The target is an HTH cro/C1-type domain-containing protein from Oceanospirillaceae, possibly a single domain of it.

Target sequence: MQSDNPENACPWNDFESNSQQLDPLVESAIEVRKTLQLTQVKFSRRLGISVRTLRDWEQGRRHPCGAARTLLRCIAKHPDLIS

Starting nanobody (VHH), numbered sequentially along the chain: QVQLQESGGGLVQAGGSLRLSCKASGIIVSKHLMTWYRQAPGKERELVALITPRGNTYTVDSVKGRFTISRDNVQNTVYLEMNNLKPEDTAVYYCNAYDFDTQGDYWGQGTQVTVSS

This is the structural model for those sequences.
Amino acid sequence: MQSDNPENACPWNDFESNSQQLDPLVESAIEVRKTLQLTQVKFSRRLGISVRTLRDWEQGRRHPCGAARTLLRCIAKHPDLIS
Amino acid sequence: QVQLQESGGGLVQAGGSLRLSCKASGIIVSKHLMTWYRQAPGKERELVALITPRGNTYTVDSVKGRFTISRDNVQNTVYLEMNNLKPEDTAVYYCNAYDFDTQGDYWGQGTQVTVSS
Repeated sequence: MQSDNPENACPWNDFESNSQQLDPLVESAIEVRKTLQLTQVKFSRRLGISVRTLRDWEQGRRHPCGAARTLLRCIAKHPDLIS
Repeated sequence: QVQLQESGGGLVQAGGSLRLSCKASGIIVSKHLMTWYRQAPGKERELVALITPRGNTYTVDSVKGRFTISRDNVQNTVYLEMNNLKPEDTAVYYCNAYDFDTQGDYWGQGTQVTVSS
């Protein structure tokens, strides 16, 4: 059994999780973005990430890993971090 | 090659202050999510503070008002200013750099902070 911190584990390393379900942290981030009425371009700039990365996350092509998961959890609790 | 070097730890009495530094090479700190974590003996590594590439900061509630994360882009260094230290702040403090595009994590080796009562 992996002893890594599961909250920061990268879903990409779990080959059995090619789930059609989007990562819950990404779903939460989409809700924040839409509630703030931000485009992907504006939201990604406020996060300091490329819009390509955000689009990949939202489409399920890639998953947030490591400290990105921590950031998304923080944003879910404190949307004003990116206002 | 990417290297993160923490420094500034040590032994300090409760109520004291320390400033930790994380000097980076091989990356540009203003283009990464920079995070301080800490790990006390027998506990899991936990978030302390982070700074986004845009410069927005977050600190966890247990250290809010006592700890401040900042960075110096000229020196390519991230800091953790720790004030009013308490024995429960005793831990190894780790610097982390995360690249959103490659999803690569880089870790320092850690610096020990010990707060005596």

All structures and binding effects described here are computed predictions, and none has been measured.

## Mutant 1: Y58V+D101T

This pair of swaps is predicted to be harmful. In the starting design, the first template, binder Y58 in CDR2 lies against target C74, H78 and L81. Binder D101 in CDR3 hydrogen-bonds to target S50 and T53 and, through its backbone, to R62. The mutant cannot be placed reliably on the target. Valine lacks the reach of an aromatic ring and threonine lacks the carboxylate, so either swap could be responsible.

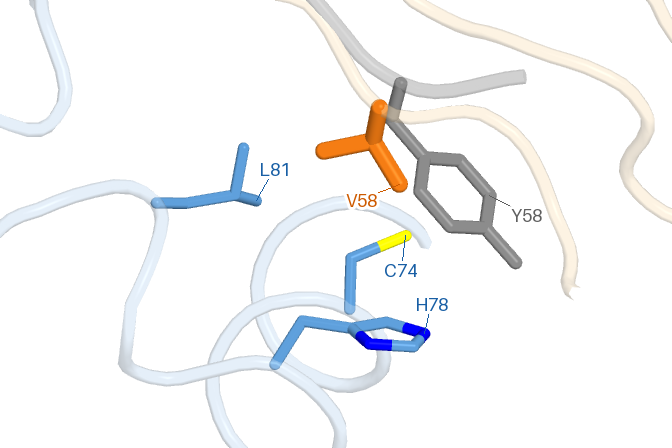
Y58V beside target C74, H78 and L81, with the old side chain gray, the new one orange and target residues blue. These views use one predicted model apiece and draw its polar contacts as dashes; the text goes by what most predictions agree on, which may be fewer bonds.

## Mutant 2: N56D

N56D is predicted to be harmless, with no clear gain either. Binder N56 in CDR2 touches target L81 and hydrogen-bonds to its backbone, whereas aspartate only grazes that residue. Elsewhere, binder framework Y37 gains a hydrogen bond to target N8. The asparagine's bond may be dispensable, or the new one may compensate. The template is unchanged.

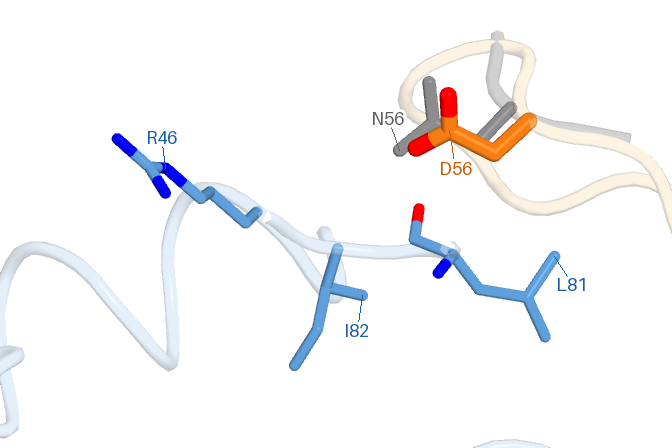
N56D with target R46, L81 and I82.

## Mutant 3: L33E+Y98H

The prediction for L33E+Y98H is a harmful effect. Binder L33 in CDR1 covers target A67 and L71, while binder Y98 in CDR3 rests on target C65, A67 and A68 and hydrogen-bonds to the C65 backbone. No dependable binding mode emerges for the mutant. A charge on this nonpolar patch is probably costly, and histidine is shorter than tyrosine, but the effects cannot be separated.

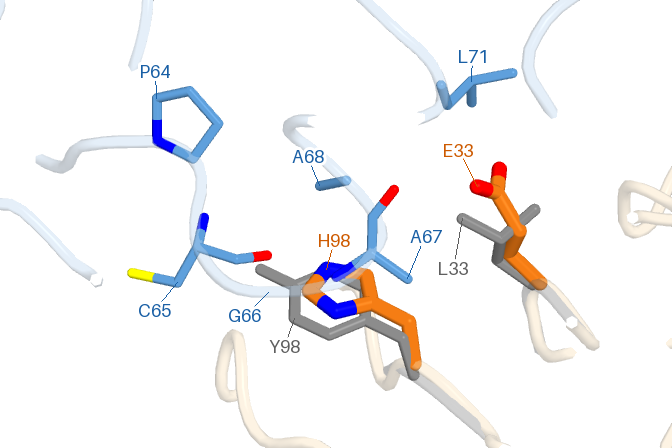
L33E+Y98H laid onto the template's pose, with target P64 to A68 and L71.

## Mutant 4: R54G+N56G

These CDR2 swaps are predicted to be very helpful. Binder R54 presses against target R46, bringing positive charges together. Glycine removes that side chain and forms a backbone-to-backbone hydrogen bond with target L47. Binder G56 keeps only marginal contact with target L81, and binder Q103 loses its bond to the target H63 backbone. Relief of repulsion and a closer main-chain approach plausibly explain the gain, although neither swap is tested alone. This mutant becomes the template.

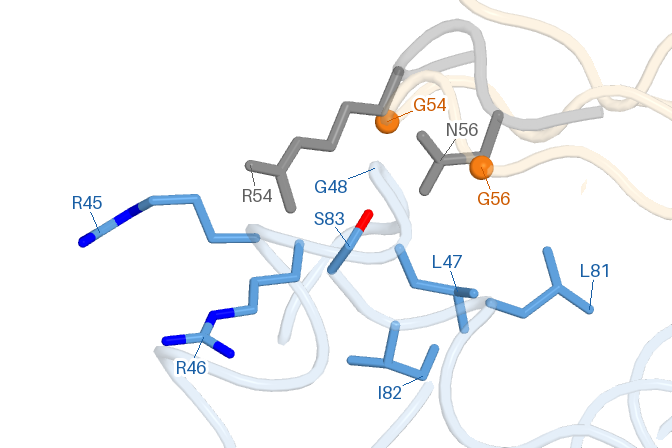
R54G+N56G with target R45 to G48 and L81 to S83.

## Mutant 5: D105R

On its own, D105R is predicted to be severely harmful. Binder D105 in CDR3 has no stable contact with the target, yet arginine here leaves the complex without a credible arrangement. The contacts do not explain this. Reversing the charge might disturb the loop or its attraction to basic target residues.

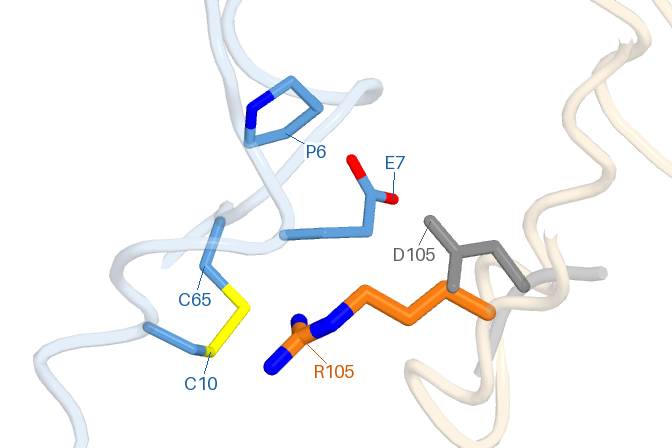
D105R with target P6, E7, C10 and C65.

## Mutant 6: L50E

L50E is likewise predicted to be highly harmful. Binder L50 in CDR2 makes a hydrophobic contact with target L71. With glutamate, the nanobody adopts a different pose, in which E50 lies against target R69 and forms salt bridges with R69 and R73. The original site probably accommodates a charge poorly, and the new ion pairs do not appear to make up for leaving it.

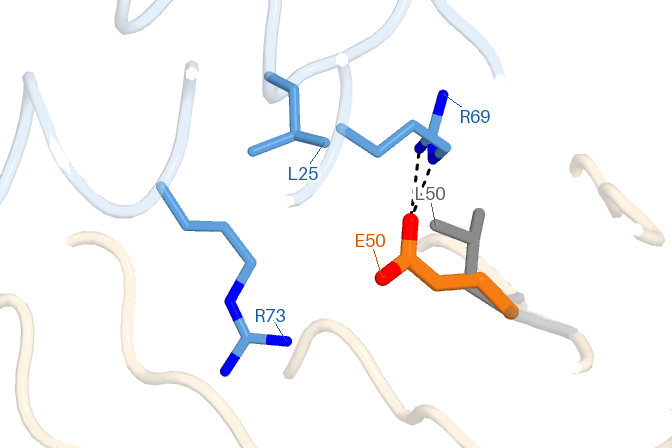
L50E, with the old binder laid onto the new pose, beside target L25, R69 and R73.

## Mutant 7: G54R+D101L

A strongly harmful effect is predicted for this combination. In the template, binder G54 bonds to the target L47 backbone and binder D101 to target T53. The mutant's position on the target is unresolved. Arginine presumably restores the repulsion with target R46, and leucine cannot make side-chain hydrogen bonds, so both swaps are suspect.

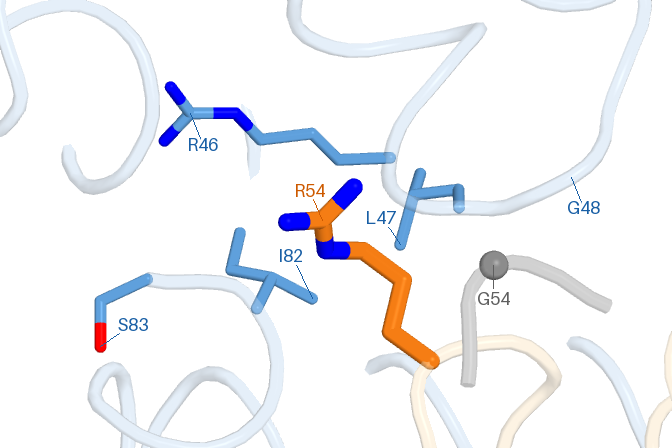
G54R with target R46, L47, G48, I82 and S83.

## Mutant 8: Y98F+F100W

Together, these aromatic swaps in CDR3 are predicted to be harmful. Binder F98 still covers target C65 to A68 but, lacking the hydroxyl, no longer bonds to the C65 backbone. Binder F100 sits among target I49, W57, A68 and L71, and tryptophan keeps these contacts except A68. Binder Q103 gains hydrogen bonds to target W57 and the H63 backbone, while binder G54 loses its bond to target L47. The missing hydroxyl, the bulkier ring or both may loosen the fit.

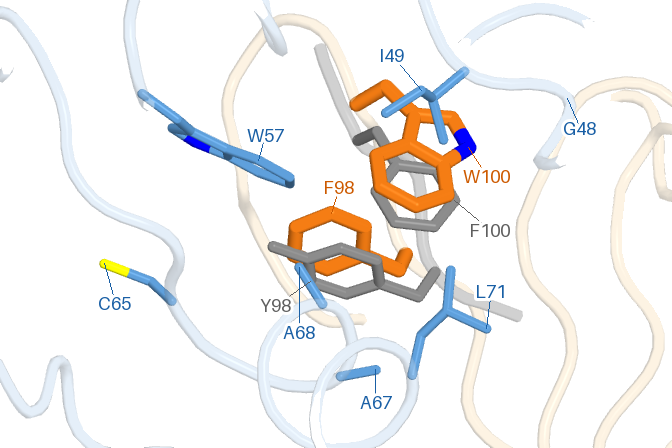
Y98F+F100W with target I49, W57, C65, A67, A68 and L71.

## Mutant 9: F100L

F100L is predicted to be helpful. Leucine retains the contacts with target I49, A68 and L71 and gives up the one with W57. Next to it, binder D101 now touches target I49 and bonds to the S50 backbone, and binder L50 reaches target L81. A smaller hydrophobic side chain seems to let the surrounding residues settle closer. The swap is carried into the template.

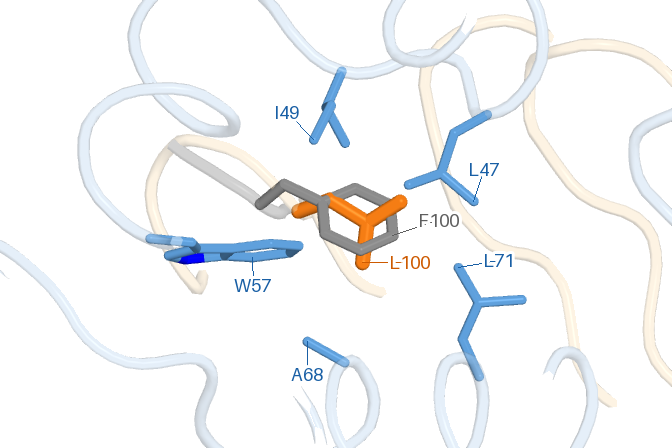
F100L with target L47, I49, W57, A68 and L71.

## Mutant 10: L33F+G54K

This mutant is predicted to be very harmful, and its pose shifts. Binder F33 contacts target L71 and I75, where leucine contacts A67 and L71. Binder G54 only skims target R46 to G48 in this template, but lysine brings a positive charge up against R46. Binder L50, P53 and D101 lose their links to target L81, G48 and R62, respectively. Added bulk and renewed repulsion may both displace the nanobody.

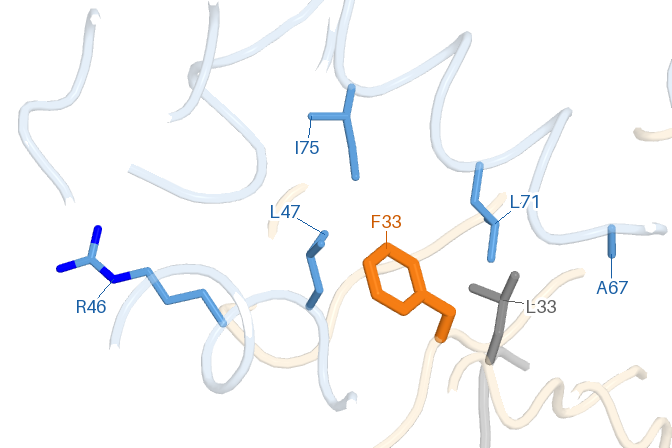
L33F with target R46, L47, A67, L71 and I75.

## Mutant 11: D99N+Q103E

The two CDR3 swaps are jointly predicted to be helpful. Binder position 99 makes no lasting target contact as either aspartate or asparagine. Binder Q103 only brushes target H63 and C65, whereas glutamate forms a salt bridge with target R62. That charge pairing is the likeliest source of the gain, though an indirect contribution from D99N is possible. Both swaps enter the template.

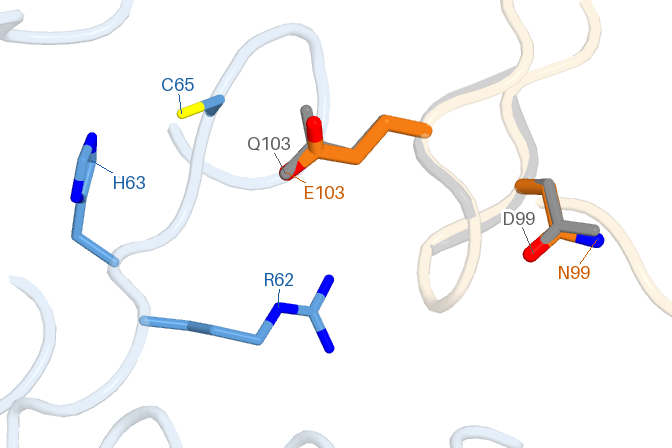
D99N+Q103E with target R62, H63 and C65.

## Mutant 12: L33I+T52V

Although chemically conservative, these swaps are predicted to be highly harmful. Binder I33 keeps target L71 but loses A67. In CDR2, binder T52 touches target L47 and L81, and valine keeps only L81. Binder L100 picks up target L47, but the binder's G54 backbone bond and E103 salt bridge both disappear. The fit may depend on where the leucine branches, on the threonine hydroxyl, or on both.

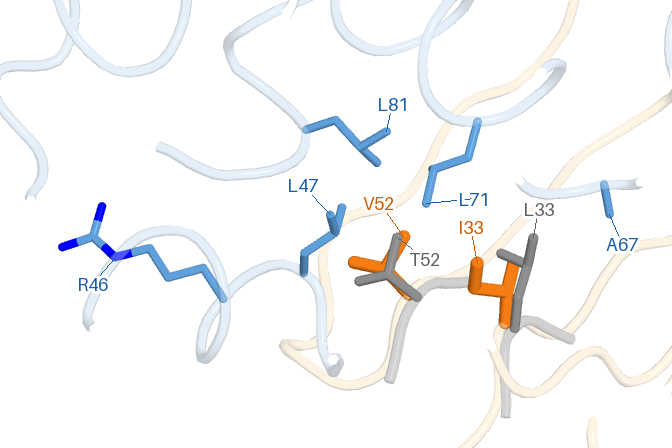
L33I+T52V with target R46, L47, A67, L71 and L81.

## Mutant 13: T52E+G56R

For T52E+G56R, the predicted effect is severely harmful. Binder E52 makes only glancing contact with target L47 and L81, which threonine lies against. Binder R56, unlike glycine, spreads over target R46, L81 and I82 and bonds to the backbones of R46 and S83, but it also puts a like charge near R46. Binder Y37 gains a bond to target N8, and binder G54 loses its backbone bond. Poorly placed charges probably outweigh the added contacts.

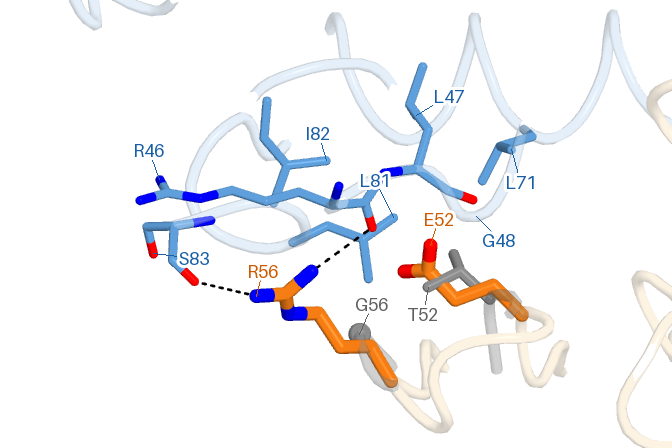
T52E+G56R with target R46, L47, G48, L71 and L81 to S83.

## Mutant 14: Y98Q

Y98Q alone is predicted to be very harmful. The template's Y98 lies across target G66, A67 and A68 and bonds to the C65 backbone. Glutamine keeps that bond and adds others to the A67 and A68 backbones, but no longer packs against A68. Binder T52 and G54 also disengage from target L47, and binder L100 from target L71. Extra hydrogen bonds apparently cannot replace the ring, which may help seat the whole interface.

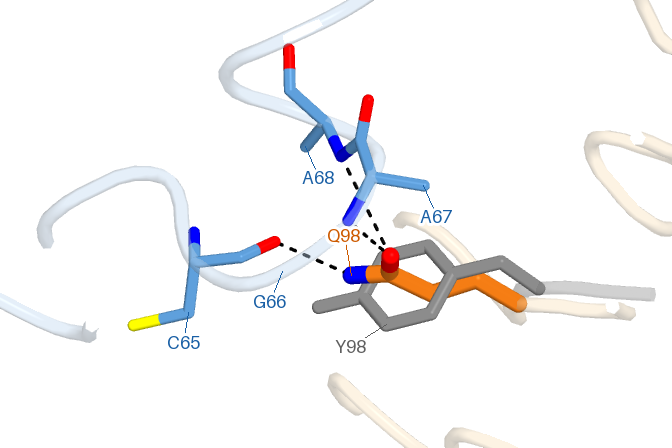
Y98Q with target C65, G66, A67 and A68.

## Mutant 15: L33F+Y98M

This pairing is predicted to be strongly harmful. Binder F33 trades target A67 for L47 while keeping L71. Binder M98 touches target A67 and L71, leaving G66, A68 and the C65 backbone bond behind. The pose shifts, and binder T52 and G54 lose hold of target L47. Both new side chains are hydrophobic, which suggests that shape and the lost hydrogen bond matter here.

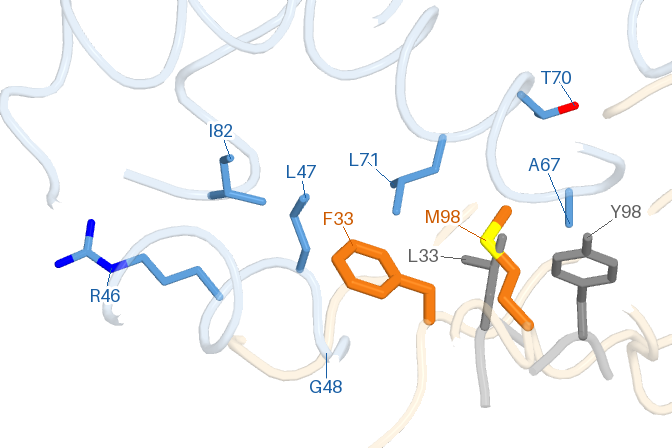
L33F+Y98M with target R46, L47, G48, A67, T70, L71 and I82.

## Mutant 16: Y98T

Threonine at binder position 98 is predicted to be highly harmful. Of the tyrosine's contacts, only target A67 remains. Binder E103 turns to the target C65 backbone and loses its salt bridge with R62, while binder T52 and G54 again part from target L47. Threonine offers a hydroxyl but is probably too short to span this stretch of the target.

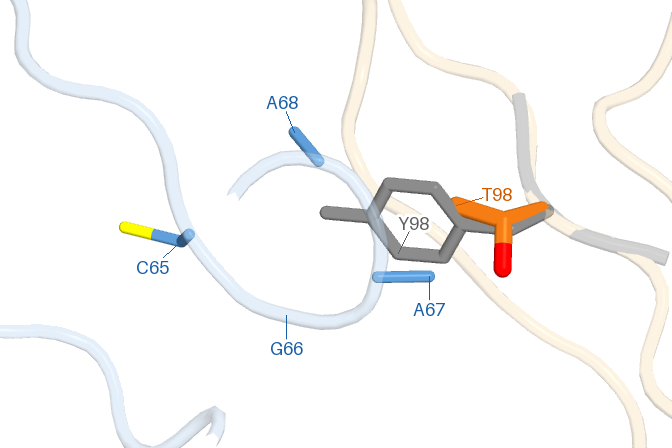
Y98T with target C65, G66, A67 and A68.

## Mutant 17: P53D+Y98L

P53D+Y98L is predicted to be severely harmful. Binder P53 in CDR2 rests against target G48, and binder Y98 covers target G66 to A68. The mutant yields no trustworthy placement. Aspartate may relax a turn that proline stiffens, and leucine has neither ring nor hydroxyl, but their separate costs are unknown.

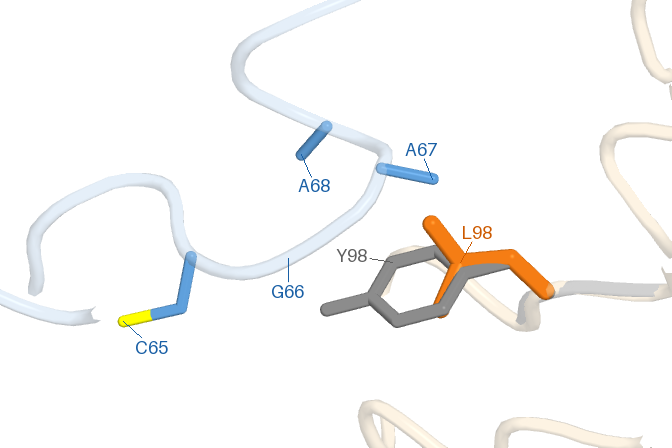
Y98L laid onto the template's pose, with target C65, G66, A67 and A68.

## Mutant 18: G54R+Y98K

A very harmful effect is predicted here. The swaps alter binder G54, which bonds to the target L47 backbone, and binder Y98, which bonds to the target C65 backbone. How the mutant would sit remains uncertain. Arginine probably meets target R46 again, and lysine seems a poor substitute for a flat ring over small, nonpolar residues.

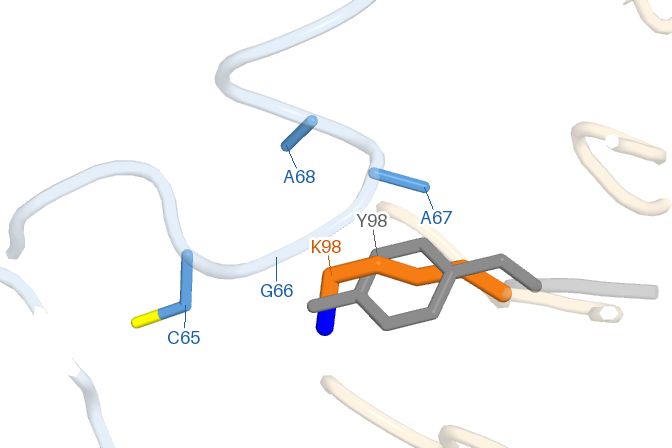
Y98K with target C65, G66, A67 and A68.

## Final design

The best design overall is mutant 11, which carries R54G+N56G+D99N+F100L+Q103E. It is predicted to bind far better than the starting nanobody, and its interface is modelled with confidence.

Final sequence: QVQLQESGGGLVQAGGSLRLSCKASGIIVSKHLMTWYRQAPGKERELVALITPGGGTYTVDSVKGRFTISRDNVQNTVYLEMNNLKPEDTAVYYCNAYNLDTEGDYWGQGTQVTVSS

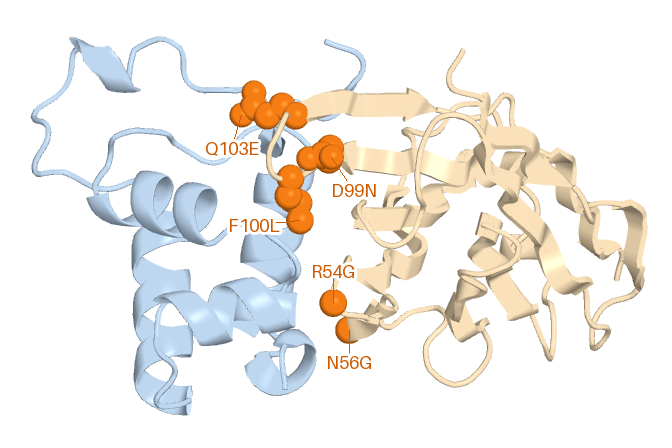
The whole final complex, with the target pale blue, the binder pale orange and side chains that differ from the start as orange spheres.

The predictions favor a closely fitted hydrophobic center, with binder L33, L50 and L100 gathered around target L71, and binder Y58 against target C74, H78 and L81. Leucine does better than phenylalanine at binder position 100. Position 98 favors tyrosine, whose ring covers target G66 to A68 while its hydroxyl can reach the C65 backbone. Every mutant replacing it fares worse, including the single swaps to glutamine and threonine.

In CDR2, the predictions favor compact residues near target R46 to G48 and L81, namely binder T52, P53, G54 and G56. In CDR3, they favor acidic side chains, with binder D101 bonding to target S50 and T53 and binder E103 pairing with target R62. They argue against positive charge near target R46, arginine at binder position 105, and charge or extra bulk in the hydrophobic center, although several of these preferences rest on paired swaps. New hydrogen bonds or salt bridges are not expected to help when they cost the packing that holds the nanobody in place.